# Designing a minibinder against RstB2

The target was the RstB2 protein of Photobacterium leiognathi.

Target sequence: MRFVIFGASSSKGKAKNTGKDYEINTMLVGRSVREWQNDNGKCIGYGQQTTEIQFNPSEALIKKLEDTAFPIIGELITELNPENPQENIVTDFKVCWSIWDANPENNKK

Starting binder sequence: SVERLLEQLTALMIALMVEATENEDDPEVQAQFDELMDRFQRVRASRDPDLIRDLIRDFQRVLQRLAEARRRQ

Computed backbone of the complex, before any changes:
């Protein structure tokens, strides 16, 4: 399954309140604004929004992020997060097409 | 200016990318998107404002058609 990936961020620090280390690693994935309808009402969406997906910041994945010109169409490679099995965590991605890339291979599919 | 036109073209291309990923199971949409990707790269490289305006119109037309199809469902 392919997604538009707008980018990613990796942040590290110490929490002010506890002094504990923290690390937040998120990818920004594009989708249409969510719509719904039920007996009580409906929501009509216009345009696009982002959602966040956690990624595992391996050296290889960080290097790939640094070398990628976003936005792209890409495939996400995920695993269950062992710390929270109800979540997926991104371990890698494949660039299918970059808006900045003139590579003919992306035009072939 | 050419730069403003390229900004508009790029924004529309991003909207088309989202539509393509949300219509992965529709082969007509996928074929159209592949053609539009190829035209985008060529027209952007040309920096010809008339070609860029023509492609902007085509992008808008495709996006409008997809939105109208979605509203009928």
């Amino acid at each position: 399954m392919r997604f538009v990936i707008f980018g990613a961020s990796s942040s590290k620090g110490k929490a002010k309140n506890t002094g504990k280390d923290y690390e937040i690693n998120t990818m920004l994935v594009g989708r249409s604004v969510r719509e719904w309808q039920n007996d009580n009402g409906k929501c009509i969406g216009y345009g696009q929004q982002t959602t966040e997906i956690q990624f595992n910041p391996s050296e290889a994945l960080i290097k790939k992020l640094e070398d990628t010109a976003f936005p792209i169409i890409g495939e996400l490679i995920t695993e269950l997060n062992p710390e929270n099995p109800q979540e997926n965590i991104v371990t890698d991605f494949k660039v299918c097409w970059s808006i900045w890339d003139a590579n003919p291979e992306n035009n072939k599919k | 200016s050419v730069e403003r036109l390229l900004e508009q073209l790029t924004a529309l291309m991003i909207a088309l990318m989202v539509e393509a990923t949300e219509n992965e199971d529709d082969p007509e949409v996928q074929a159209q998107f592949d053609e539009l990707m190829d035209r985008f790269q060529r027209v952007r490289a040309s920096r010809d404002p008339d070609l860029i305006r023509d492609l902007i119109r085509d992008f808008q037309r495709v996006l409008q058609r997809l939105a109208e199809a979605r509203r009928r469902q």

Every structure and binding outcome here was a computer prediction, with nothing measured in the laboratory.

## 1. D34→P

The binder substitution D34→P was predicted to be harmless, and the starting design remained the reference, the best so far. Neither side chain at this helix 2 position kept steady contact with the target. Proline often disturbs helices, yet here it carried no apparent cost.

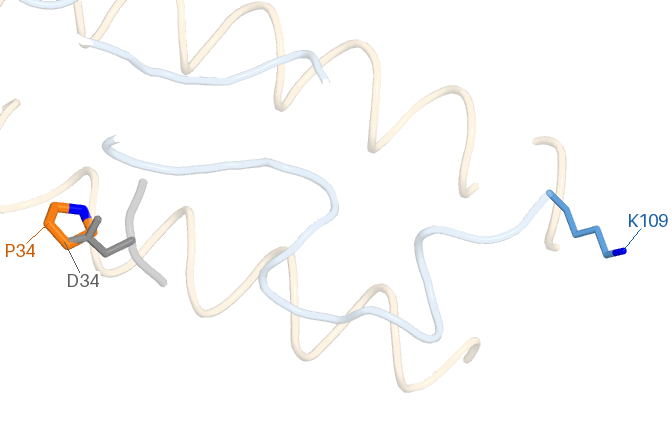
D34→P with target K109, showing the old side chain in gray, the new one in orange and the target in blue. Each close-up shows one of several predicted models, with close polar atoms joined by dashes; the text follows the consensus of the predictions, so the two can differ.

## 2. F33→N

With F33→N, the design scored below the reference and was dropped. The phenylalanine in helix 2 had rested against target I73; with asparagine, the binder could not be placed reliably. A small polar amide was probably a poor cover for that hydrophobic side chain.

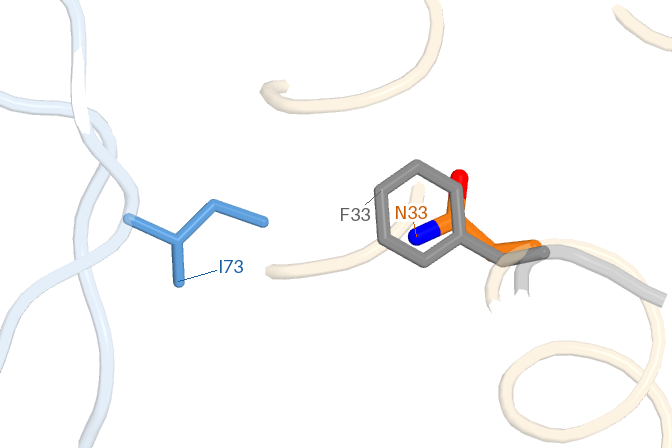
F33→N with target I73.

## 3. E22→T

E22→T, in helix 1, was predicted to be harmful and was not kept. Glutamate had hydrogen-bonded to target S32, including its backbone. The variant's binding geometry was uncertain, but threonine may have been too short to make those bonds.

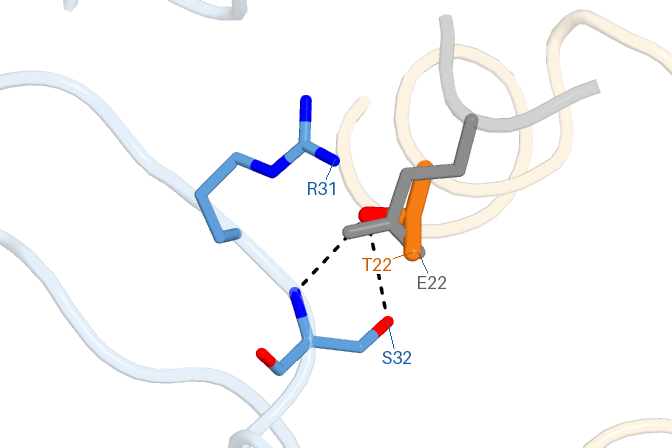
E22→T with target R31 and S32.

## 4. M17→H

The M17→H design scored below the reference and was set aside. From helix 1, methionine had nestled among target V4, I72, I73, W97 and I99. No dependable arrangement emerged with histidine, whose rigid, polar ring likely suited this greasy patch less than a flexible nonpolar chain.

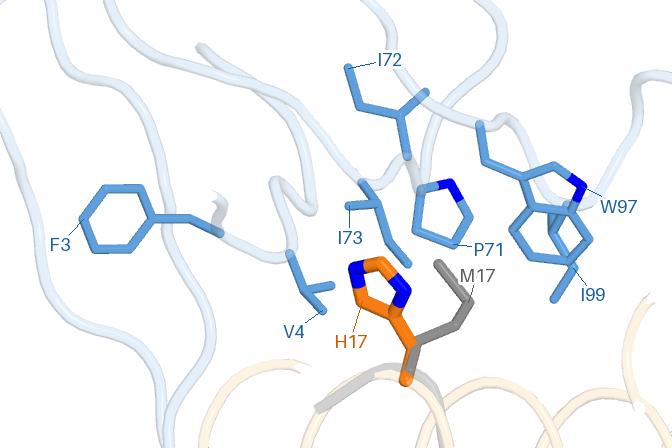
M17→H, laid onto the earlier design's pose, with target F3, V4, P71, I72, I73, W97 and I99.

## 5. F40→L

F40→L was predicted to be harmless, leaving the reference in place. In helix 2, phenylalanine had touched target W97 and I99, while leucine reached only I99. A few other contacts lapsed, but binder F33 now met W97. An aromatic ring seemed optional at position 40.

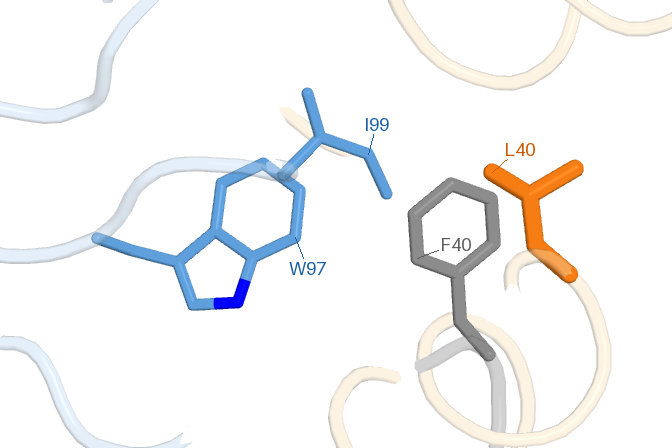
F40→L with target W97 and I99.

## 6. Q41→E

Q41→E scored about level with the reference and was not adopted. The helix 2 glutamine had only grazed target W97, D101, A102 and N107. Glutamate lay against W97 and hydrogen-bonded to it, a reminder that an extra bond need not improve predicted binding.

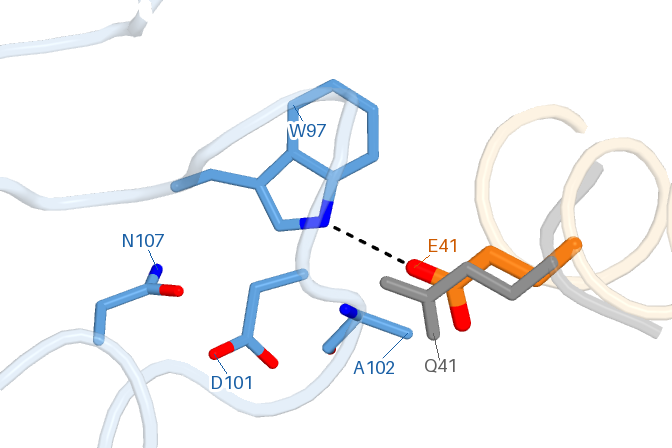
Q41→E with target W97, D101, A102 and N107.

## 7. M37→K

M37→K was predicted to be helpful, and this design became the reference. Both residues leaned from helix 2 onto target W97, so the contacts did not explain the gain. Perhaps lysine's hydrocarbon stem covered the ring while its charged tip suited the nearby solvent.

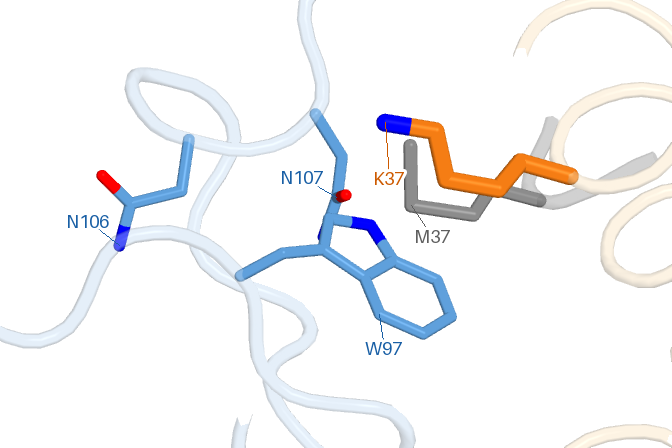
M37→K with target W97, N106 and N107.

## 8. E22→L

E22→L scored below the reference and was discarded. Leucine still touched target S32, but its side chain could not replace glutamate's hydrogen bonds. Binder V18 also lost target R31, and R71 in binder helix 3 lost its links to target E35 and G45. Nonpolar contact alone seemed insufficient at position 22.

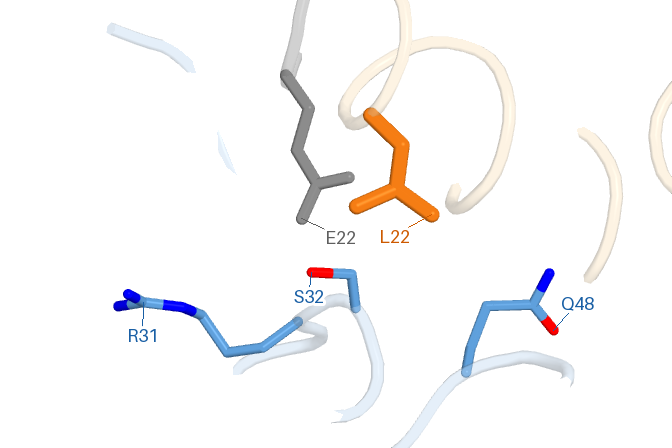
E22→L with target R31, S32 and Q48.

## 9. E19→D and K37→L

Together, E19→D and K37→L were predicted to be very harmful, so neither was kept. E19 in helix 1 had merely brushed target S32, whereas K37 had lain against target W97. The variant had no trustworthy placement. Losing the lysine may have mattered, but aspartate also favors helices less than glutamate, and the effects could not be separated.

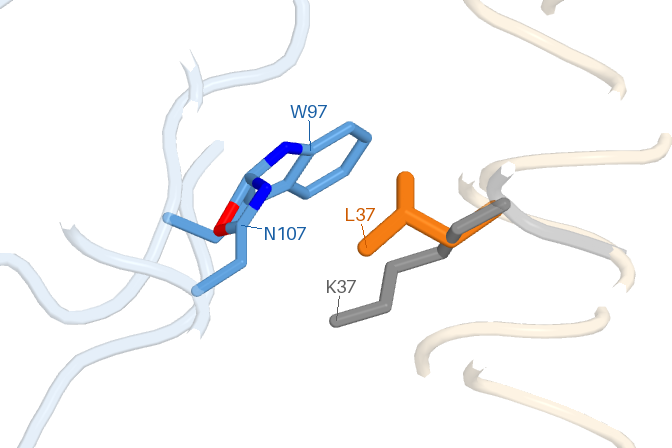
K37→L with target W97 and N107.

## 10. Q41→S

Q41→S was predicted to be neutral, and the reference stood. Glutamine's faint contacts with target W97 and N107 gave way to serine's faint contact with target A102. Shortening the side chain presumably cost little because it had contributed little.

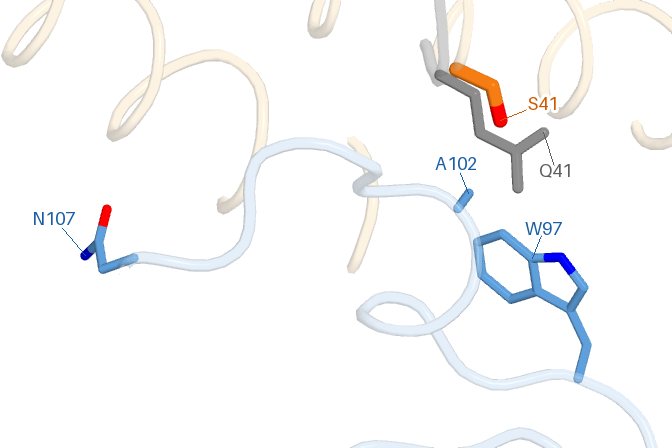
Q41→S with target W97, A102 and N107.

## 11. D38→A

The D38→A design scored above the reference and replaced it. Neither residue made lasting target contact, so the benefit was probably indirect, perhaps through alanine stabilizing helix 2. Binder R44 gained a hydrogen bond to the backbone of target D101, and binder R71 settled against target E35. Meanwhile, target R2 lost its salt bridge with binder E24 and its hydrogen bond with binder Q30.

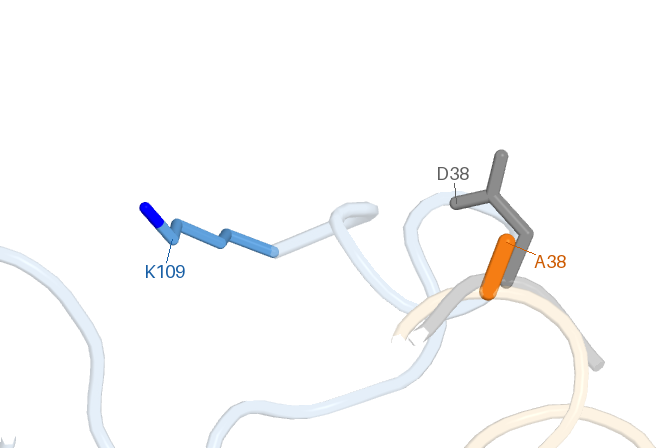
D38→A with target K109.

## 12. V18→I and T21→V

The helix 1 pair V18→I and T21→V was predicted to be helpful, and both entered the reference. The larger isoleucine kept target V4, R31 and Q48 and added G30. Valine at 21 kept target R2, F3 and I73 and added V4. Fuller nonpolar packing was a plausible explanation, though this design alone could not divide the credit.

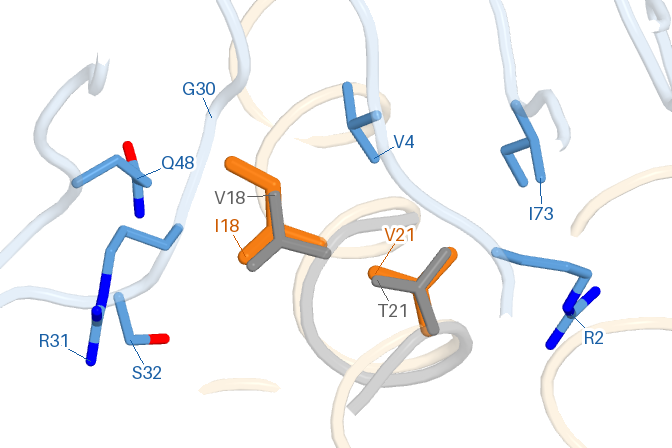
V18→I and T21→V with target R2, V4, G30, R31, S32, Q48 and I73.

## 13. M17→I and K37→I

Combining M17→I with K37→I gave a design that scored far below the reference and was abandoned. M17 had filled the hydrophobic patch around target I73, and K37 had touched target W97 and N107. The new complex could not be modelled with confidence. Stiff, branched isoleucine may have lacked the reach of either long side chain, but neither substitution could be blamed individually.

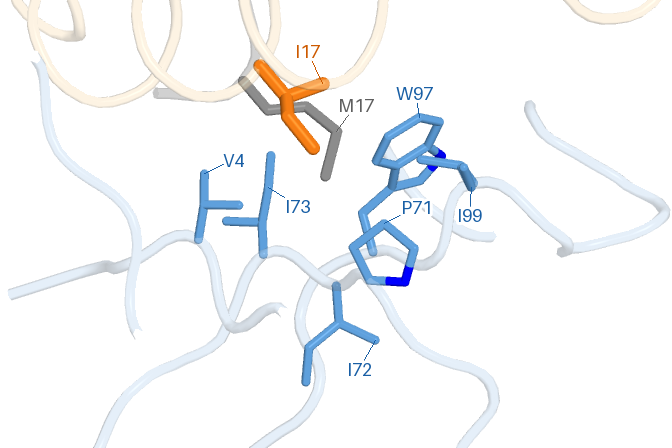
M17→I with target V4, P71, I72, I73, W97 and I99.

## 14. A15→E and E22→F

A15→E with E22→F, both in helix 1, was predicted to be strongly harmful and was rejected. Alanine had skimmed target Q48, and its replacement found no steady partner. Phenylalanine touched target S32 without the former hydrogen bonds, and binder R71 lost its salt bridge to target E35. This echoed the earlier losses at position 22, although A15→E may have contributed.

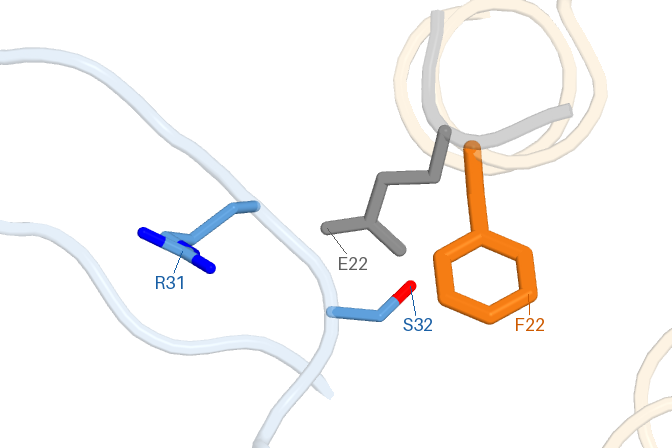
E22→F with target R31 and S32.

## 15. E28→D and Q41→V

E28→D and Q41→V, both in helix 2, were together predicted to be harmless, and the reference was retained. Position 28 had no steady target contact either way. By now, binder Q41 hydrogen-bonded to target N107 and the D101 backbone and touched P104. Valine instead rested on target A102 and P104, suggesting that those bonds were replaceable.

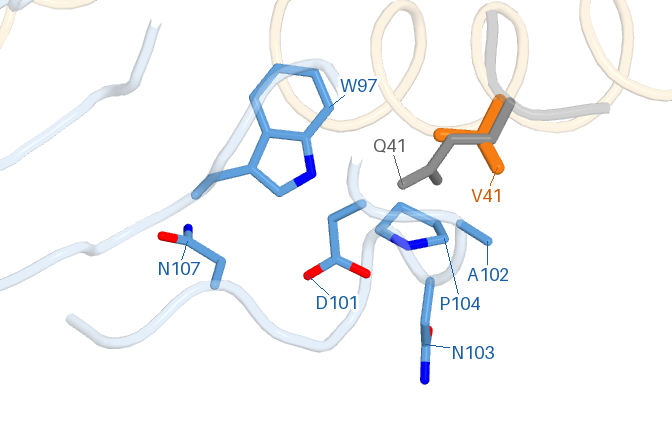
Q41→V with target W97, D101, A102, N103, P104 and N107.

## 16. V21→T

Reverting with V21→T produced a design that scored below the reference, so valine stayed. Threonine kept target R2, F3 and I73 but lost V4, and contacts gained by binder I18 and E24 did not compensate. Because the two side chains are similar in shape, this single substitution suggested that the site preferred a methyl group to a hydroxyl.

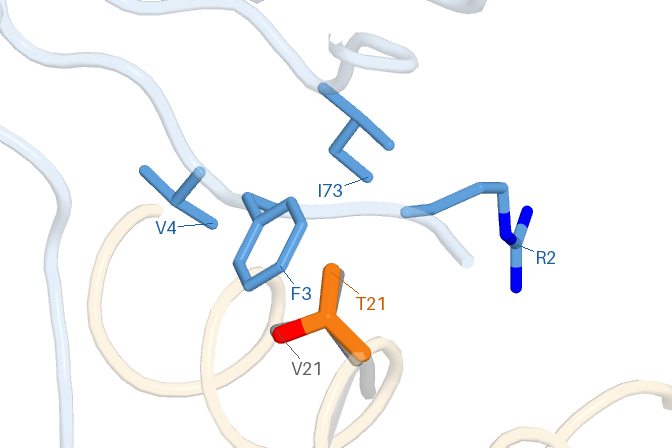
V21→T with target R2, F3, V4 and I73.

## What the predictions favored

The best design came from step 12 and carried V18→I, T21→V, M37→K and D38→A. It scored far above the start, with a confidently predicted interface.

Final binder sequence: SVERLLEQLTALMIALMIEAVENEDDPEVQAQFDELKARFQRVRASRDPDLIRDLIRDFQRVLQRLAEARRRQ

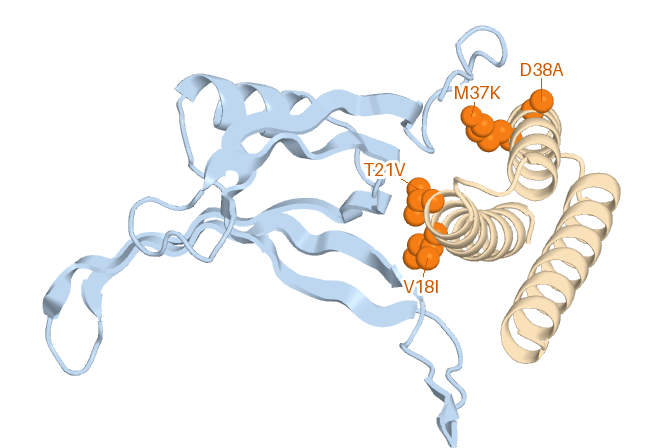
The final complex, with the target in pale blue, the binder in pale orange and the changed side chains as orange spheres.

The predictions favored a nonpolar binder face over target V4, F6, P71, I72, I73, W97 and I99. Binder M13, I14 and I18 helped form it, though their individual contributions were not tested. The evidence was clearer for flexible methionine at 17, valine at 21 and phenylalanine at 33, where each polar replacement was predicted to be harmful.

Around that core, the predictions favored glutamate at binder position 22 to hydrogen-bond with target S32, lysine at 37 against target W97, and alanine at 38 despite its lack of steady contact. Binder Q30, R44 and R71 added polar links, also not tested by substitution. Position 40 accepted leucine, and 41 tolerated varied chemistry.

The changes to avoid, on these predictions, were polar groups in the hydrophobic core and short or nonpolar residues at 22. Branched hydrophobic residues at 17 and 37 also looked risky, although they appeared only in paired substitutions.